# Fitting a minibinder to inosine triphosphate pyrophosphatase

How can a small protein cover exposed hydrophobic side chains while also satisfying the polar backbone beside them? That is the problem at this site on inosine triphosphate pyrophosphatase from Pentapetalae, where helices, strands and loops meet.

Target sequence: MAAAGASASGLILSRPVTFVTGNAKKLEEVRYILGQSIPFNSLKLDLPELQGEPEDISKEKARLAAIQVNGPVLVEDTCLCFNALKGLPGPYIKWFLQKIGHEGLNNLLMAYEDKSAYALCAFSFALGPDAEPVTFLGKTPVEVAPVNSLLPLTGGLQV

Starting minibinder, 92 residues: DDDDLVIRPRRRRIVLDDGDVVNVVELRFKNRNDDDAPFLFFIRLPNGNQVVTIFEPGDPDRIVLRDDDGFIVDIERDPDDDDDFDVRVRRR

Predicted complex (target, then binder):
Amino acid sequence: MAAAGASASGLILSRPVTFVTGNAKKLEEVRYILGQSIPFNSLKLDLPELQGEPEDISKEKARLAAIQVNGPVLVEDTCLCFNALKGLPGPYIKWFLQKIGHEGLNNLLMAYEDKSAYALCAFSFALGPDAEPVTFLGKTPVEVAPVNSLLPLTGGLQV
Amino acid sequence: DDDDLVIRPRRRRIVLDDGDVVNVVELRFKNRNDDDAPFLFFIRLPNGNQVVTIFEPGDPDRIVLRDDDGFIVDIERDPDDDDDFDVRVRRR
């Protein structure tokens, strides 16, 4: 088996990278990460709702966004994952919160002994429409708190 | 808090001989006990252009990018520290 030739990828841009989001909290988090010295554009796009594993969803979002922007993009998704549910609700956490709320989420775990959870942040970056996206994943353990709290993620990301 | 970060930014300013400033943001995706993480760099040049560079696991340790307006951007993994990169910017 031959290894593909590895290369560091780089691009010089005359315009800022576009962070594709409609969420003001996520926009604030990216601004914190990049600081004031690195400008970026933000843009809300009407991307399709995707089904799959968090990494695959994130990559496809980046690919679709890069095509629409015709340029470099950054996308981000945050998932809430229960170990007893093998990572669900995962990327679908927004739907779950909308439909059953915080209490409903805790009730999902009522029949399971394992109450552990983690947040999964998927960032995907694509240099352009023809570039394969690169995904950066991070996990943060989250305790399923007493009924009255599901705390925001440490590190500035919120669901 | 900083032990739970998914992304660990490192920010640097490089002041060139003429006083111009280059701003660097290095994004490190560092999972605990995982040395095999990708790095993403955003570099703002004095002319307003940006350099965006990705180092995935297994990539070569160095990239050199030449801006049409005469800047050379040289990013290289420190041979003495696999988690540290040197960023050098100069005029041609």

All structures and outcomes here are computed predictions, untested by experiment. Each mutant is made from the running best, initially the starting design, and compared with it. Substitutions are always in the binder, and target residues are identified as such.

## Ile7→Phe, Val52→Leu, Asp67→Gln

Ile7 touches target Phe123, Asp67 meets target Ile12, and Val52 pairs its backbone with target Leu11 beside Leu13 and Phe125. What happens when all three grow?

Predicted binding is weaker. Their contacts persist and Leu52 also reaches target Leu127, but Phe55 loses target Ala8 and Pro60 loses target Ser7. The added bulk may disturb the fit further along.

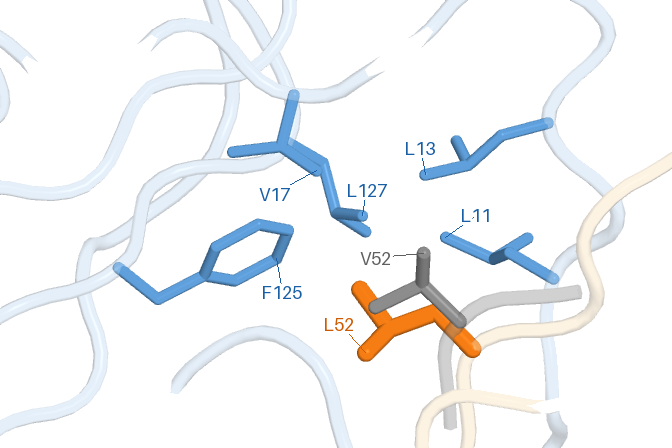
Val52→Leu with target Leu11, Leu13, Phe125 and Leu127; the old side chain is gray, the new one orange and the target blue. Only one of the repeated predictions is pictured each time, with dashes for its possible hydrogen bonds; only those that persist from model to model count as bonds in the text.

## Pro38→Lys, Arg44→Glu, Thr53→Ala, Ile63→Arg

Pro38 rests on target Phe136, Arg44 on target Pro39, and Ile63 on target Ala8 and Ser9, while Thr53 grazes target Ser9 and Gly10. Does rearranging charge here matter?

The mutant ranks about the same and is not kept. Lys38 and Arg63 hydrogen-bond to the target backbone at Thr135 and Ser9, respectively. Contacts lost elsewhere, including Pro9 with target Ile33, may offset these gains.

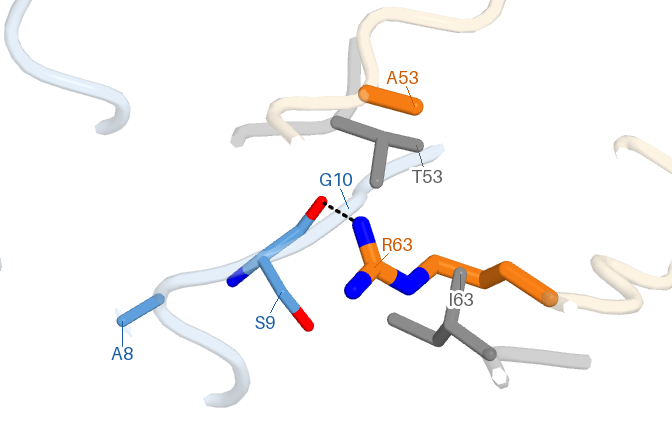
Ile63→Arg and Thr53→Ala with target Ala8, Ser9 and Gly10.

## Ile7→Tyr, Gln50→Trp, Phe55→Pro, Glu56→Val

Gln50 pairs with the target backbone at Leu13 and touches target Pro39; Ile7, Phe55 and Glu56 meet target Phe123, Ala8 and Val134, respectively. What does redistributing aromatic rings do?

Predicted binding hardly changes, so the running best stays. In a shifted pose, Trp50 spreads across target Leu13, Ser37, Ile38 and Pro39, Tyr7 moves to target Ile33, and Pro55 has no lasting contact. The binder seems to trade one fit for another.

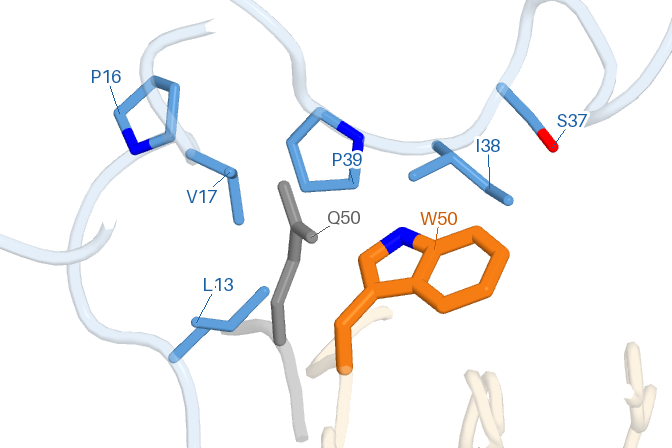
Gln50→Trp with target Leu13, Ser37, Ile38 and Pro39.

## Leu40→Pro, Gln50→Ser, Glu56→Asp

Leu40, in strand 3, lies against target Phe125 and Phe136. What if it becomes proline while Gln50, by target Leu13 and Pro39, and Glu56, by target Val134, shorten?

This mutant ranks far worse and cannot be placed reliably on the target. Proline lacks a backbone NH and suits strands poorly, making it a plausible cause, though its effect is not isolated.

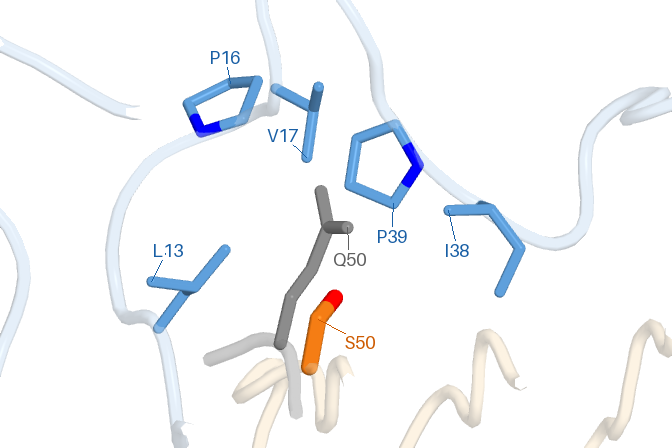
Gln50→Ser with target Leu13, Pro16, Val17 and Pro39.

## Asp4→Asn, Val25→Leu, Leu40→Phe, Gln50→Val

Val25 touches target Leu34 and Ile38, and Leu40 touches target Phe125 and Phe136. How do larger replacements fare, alongside changes to Asp4 and Gln50, whose backbones bond to target Thr140 and Leu13?

The modelled interaction gets weaker. Asn4, Leu25 and Val50 keep their partners, but Phe40 exchanges target Phe136 for Val134, and Phe42 loses target Leu34. Crowding in the hydrophobic center is one possible reason.

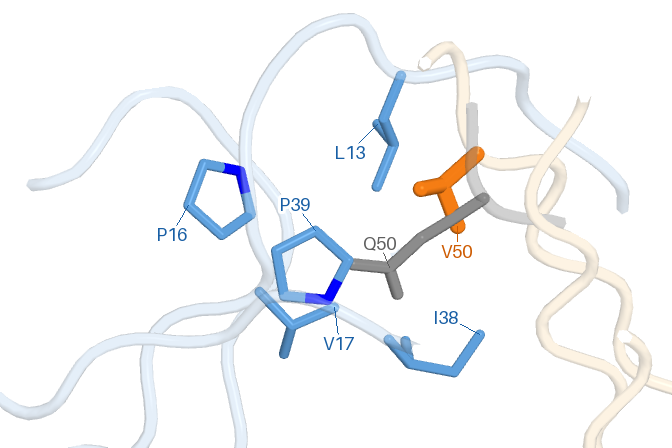
Gln50→Val with target Leu13, Pro16, Val17 and Pro39.

## Val25→Met, Pro60→Ala, Ile63→Lys

Pro60 and Ile63 together cover target Ala6 through Ser9. What follows from replacing both, along with Val25 beside target Leu34 and Ile38?

The result is a poorer predicted binder. Met25 keeps valine's partners, but Ala60 disengages and Lys63 retains only target Ser9. Ile54 loses its backbone bond to that serine, and Phe55 and Asp59 leave target Ala8, suggesting that this whole edge loosens.

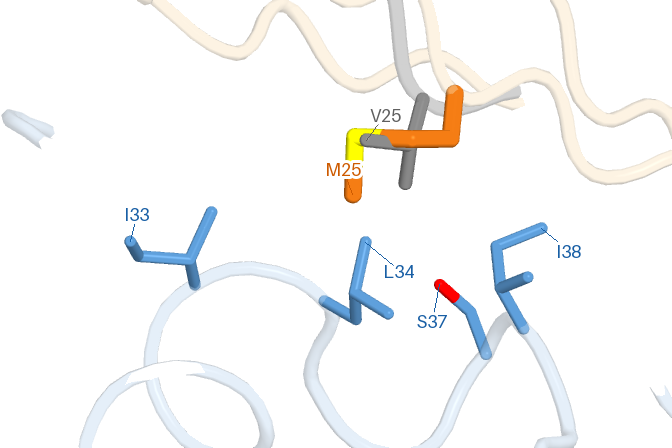
Val25→Met with target Ile33, Leu34, Ser37 and Ile38.

## Asp4→Thr, Leu5→Ser, Ile7→Asp

The Asp4 backbone bonds to target Thr140, Leu5 skims target Gly155, and Ile7 meets target Phe123. How does a more polar N-terminus fare?

The ranking is essentially unchanged, and the mutant is set aside. Neither Thr4 nor Asp7 holds a lasting contact, so the original contacts probably contribute little in the starting design.

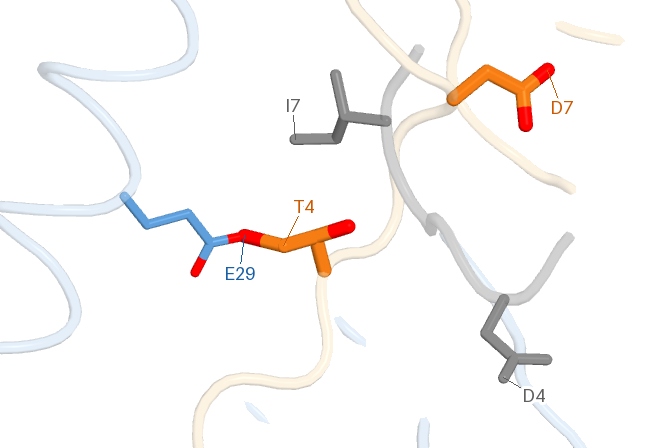
Asp4→Thr and Ile7→Asp with target Glu29, the old binder overlaid on the new pose.

## Arg11→His, Phe42→Tyr, Ile63→Arg, Asp67→Ser

Arg11 bonds to the target backbone at Tyr32 and Ile33, and Phe42 sits among target Val17, Leu34 and Ile38. What if both change, together with Ile63 (by target Ala8 and Ser9) and Asp67 (by target Ile12)?

Predicted binding weakens. His11 bonds only to target Ile33, Tyr42 loses target Leu34, and Ile54 unpairs from target Ser9, although Arg63 bonds to target Ala8. A hydroxyl may suit this nonpolar patch poorly, but the other substitutions could also be responsible.

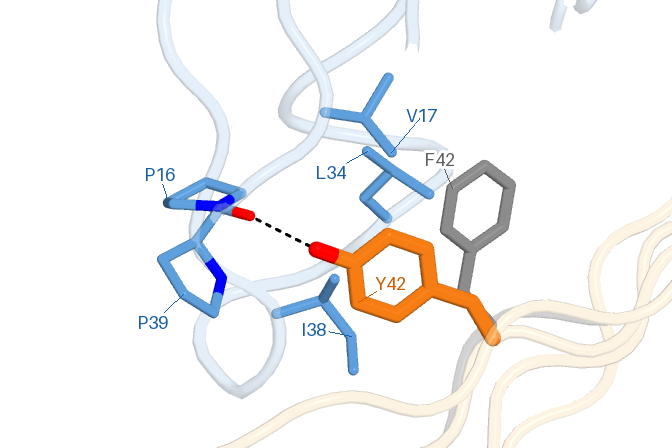
Phe42→Tyr with target Val17, Leu34 and Ile38.

## Leu27→Met, Gln50→Asp, Glu56→Trp

Leu27 contacts target Ile33, Gln50 target Leu13 and Pro39, and Glu56 target Val134. How do methionine, aspartate and tryptophan serve in their places?

Predicted binding is far weaker, with no dependable bound arrangement to inspect. A carboxylate at position 50 could be costly near nonpolar groups, but that is conjecture.

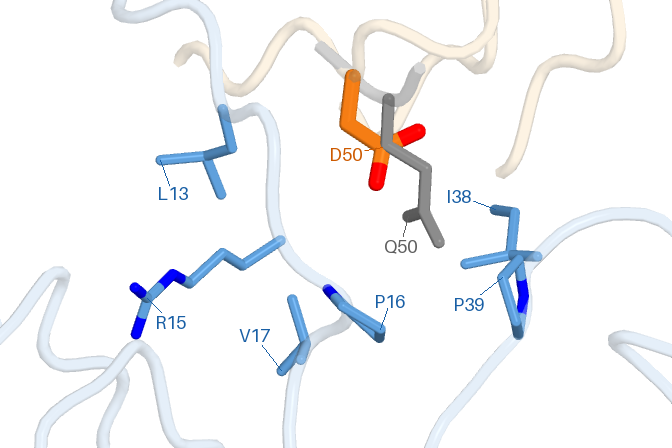
Gln50→Asp with target Leu13, Arg15, Pro16 and Pro39.

## Arg44→Phe, Gln50→Val, Val52→Ile, Asp59→Gly

Gln50 and Val52 pair with target Leu13 and Leu11, while Arg44 touches target Pro39 and Asp59 target Ala8. What does a less polar set achieve?

It ranks far worse. Its position on the target is too uncertain for contacts to explain why, though added hydrophobicity alone appears insufficient.

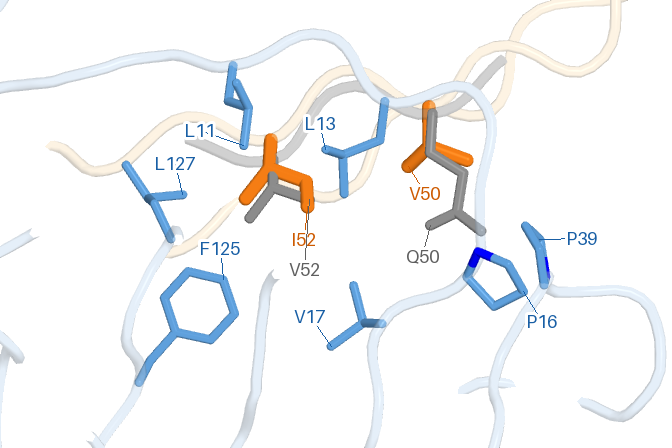
Val52→Ile and Gln50→Val with target Leu11, Leu13, Pro39 and Phe125.

## Asn23→Tyr, Asn31→Tyr, Thr53→Val

Asn23 meets target Ser37, loop residue Asn31 brushes target Leu137 and Lys139, and Thr53 grazes target Ser9 and Gly10. What do two tyrosines and a valine change?

The modelled interaction gets stronger, and this mutant becomes the running best. Tyr31 settles against target Leu137, while Tyr23 and Val53 keep the old partners. Lys30 now pairs with the target backbone at Lys139, and Arg44 bonds to it at Ser37. The rings may help seat the neighboring strands.

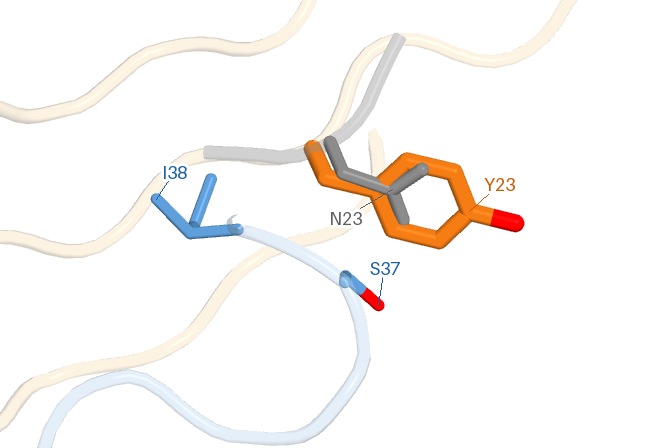
Asn23→Tyr with target Ser37 and Ile38.

## Val6→Trp, Pro38→Lys, Val51→Met, Leu65→Ile

In the running best, Val6 touches target Cys121, Gly138 and Thr140, and Pro38 target Val134 and Phe136. Val51 skims target Leu11 and Ile12, and Leu65 meets target Gly10. How do these mostly larger replacements fare?

They give a far better predicted binder, and all are carried forward. Trp6 lies along target Gly138 through Thr140, Lys38 bonds to the target backbone at Thr135, and Met51 and Ile65 both reach target Ile12. Broader nonpolar coverage probably helps. Lys38 made the same bond in an earlier mutant with no net gain, so it may not suffice alone.

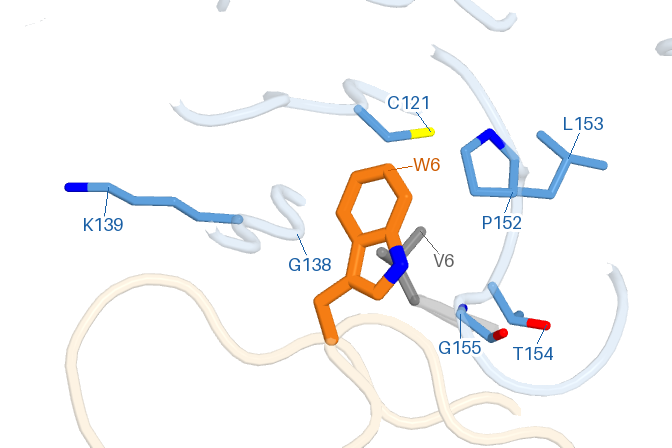
Val6→Trp with target Cys121, Gly138, Lys139 and Thr154.

## Trp6→Val, Tyr31→Asn, Gln50→Ile, Ile63→Arg

Trp6 and Tyr31 together cover target Leu120 and Leu137 through Thr140. What if both revert while Gln50 (by target Leu13 and Pro39) and Ile63 (by target Ala8 and Ser9) also change?

The mutant ranks worse. The pose shifts, Val6 retains only target Gly138, and Asn31 leaves both target leucines, though it bonds to target Lys139. Ile50 keeps glutamine's partners. The lost rings likely matter, but Arg63 also loses steady contact.

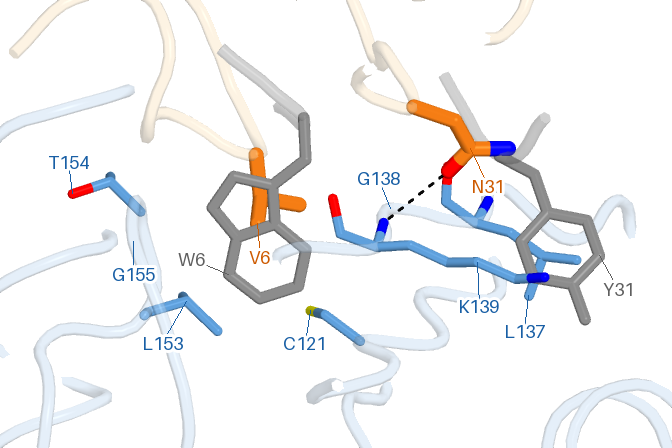
Trp6→Val and Tyr31→Asn with target Cys121, Leu137, Gly138 and Lys139.

## Ile43→Glu, Arg44→Trp, Val52→Thr

Ile43 only brushes target Ile38, Arg44 bonds to target Ser37 and touches target Pro39, and Val52 sits against target Leu13 and Phe125. What comes of reshuffling their polarity?

The modelled interaction gets much weaker, and no trustworthy placement emerges. Threonine may put a hydroxyl in nonpolar surroundings, or the strand 3 substitutions may upset the sheet; there are no reliable contacts to decide.

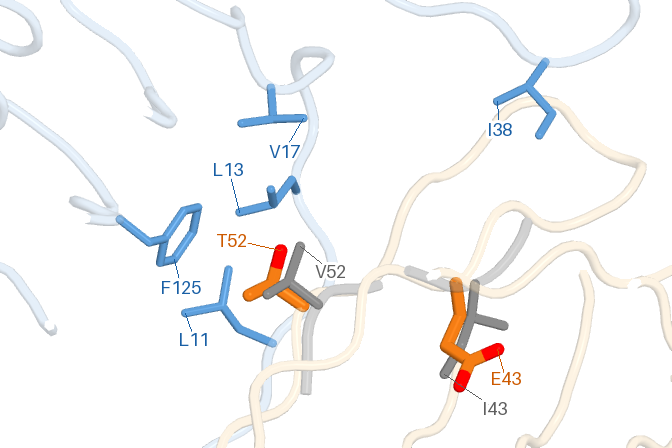
Val52→Thr and Ile43→Glu with target Leu11, Leu13, Ile38 and Phe125.

## Arg44→Gln, Asn49→Gln, Ile63→Val

Arg44 engages target Ser37 and Pro39, Asn49 has no regular target partner, and Ile63 touches target Ala8 and Ser9. What do two glutamines and a valine bring?

Predicted binding is stronger, making this the running best. Gln49 reaches target Ile12 and bonds to the target backbone at Leu13. Its neighbor Gln50 gains target Pro16 and a bond to target Val17, which Phe42 now touches too. These gains seem to outweigh the lost bond to target Ser37 and the contact that position 63 gives up with target Ser9.

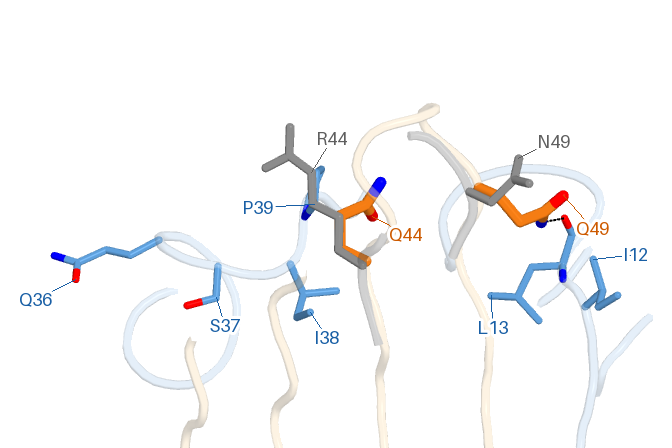
Arg44→Gln and Asn49→Gln with target Ile12, Leu13, Ser37 and Pro39.

## Leu5→Ile, Gln50→Asn, Gly58→Ala, Asp67→Gln

Gln50 now bonds to the target backbone at Leu13, Val17 and Pro39. Leu5 touches target Gln158, while Gly58 and Asp67 graze target Ala6 and Ile12. Do modest changes here register?

This is a poorer predicted binder. Ile5 moves to target Thr154. Asn50 still pairs with target Leu13 but loses the other hydrogen bonds, and Gln49 lets go of target Ile12 and Leu13. Asparagine may be too short to sustain this network.

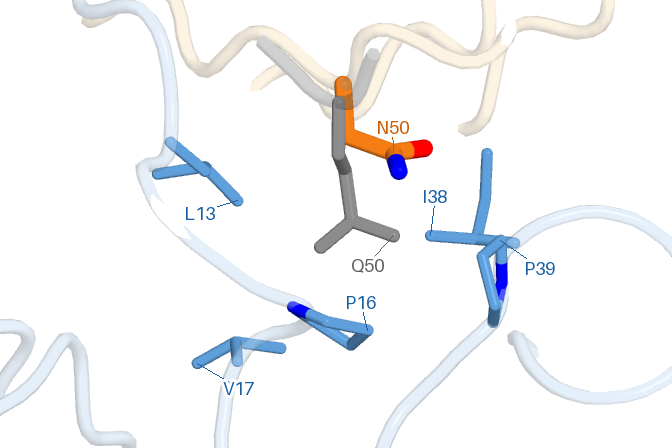
Gln50→Asn with target Leu13, Pro16, Val17 and Pro39.

## Val52→Leu, Val63→Ala, Asp67→Glu

Val52 pairs with target Leu11 beside Leu13 and Phe125, Val63 touches target Ala8, and Asp67 skims target Ile12. What happens when size changes but chemical character stays?

The mutant ranks worse and is not kept. The new residues retain their partners, with Glu67 touching more firmly, but Phe42 loses target Val17, Gln50 loses target Pro16, and Asp59 loses its bond to target Ser7. Both Leu52 mutants shed contacts elsewhere, hinting at a poorer fit, although both also alter position 67.

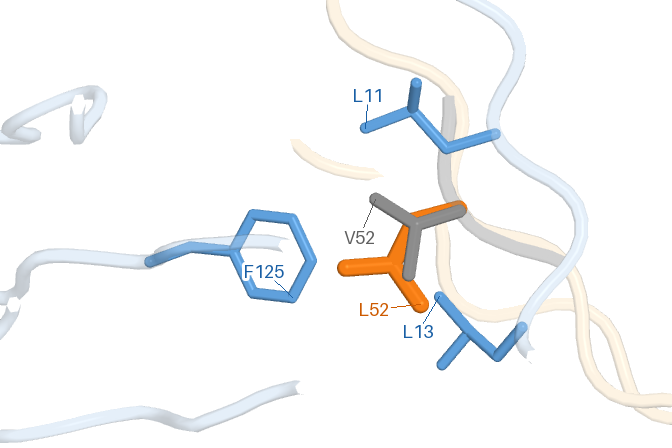
Val52→Leu with target Leu11, Leu13 and Phe125.

## What does this target want from a binder?

The best design overall ranks far better than the start and has a confidently predicted interface. It carries Val6→Trp, Asn23→Tyr, Asn31→Tyr, Pro38→Lys, Arg44→Gln, Asn49→Gln, Val51→Met, Thr53→Val, Ile63→Val and Leu65→Ile.

Final sequence: DDDDLWIRPRRRRIVLDDGDVVYVVELRFKYRNDDDAKFLFFIQLPNGQQMVVIFEPGDPDRVVIRDDDGFIVDIERDPDDDDDFDVRVRRR

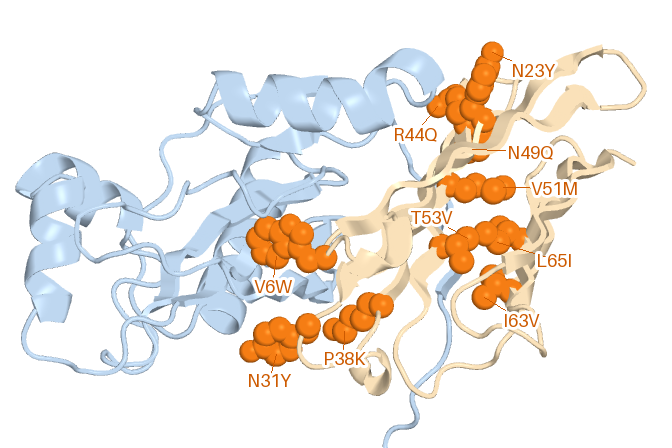
The final complex, with the target pale blue, the binder pale orange and side chains that differ from the start as orange spheres.

The predictions favor backbone pairing supported by well-fitted nonpolar side chains. Binder Gln50, Val52 and Ile54 pair with target Leu13, Leu11 and Ser9, and binder Lys30 with target Lys139. Binder Val25 and Phe42 cover target Leu34 and Ile38, while binder Phe29, Leu40 and Val52 meet the target's cluster of Phe123, Phe125 and Phe136.

Around this center, they favor aromatic rings at binder positions 6 and 31 over target Leu137 through Thr140, nonpolar side chains at 51 and 65 against target Ile12, and glutamines at 49 and 50 that can reach the target backbone.

They disfavor mutants with proline at binder position 40, larger or more polar residues at 25, 42 or 52, short polar residues at 50, or a loosened hold on target Ala6 through Ser9. Because the substitutions always come in groups, each single-position preference remains an inference.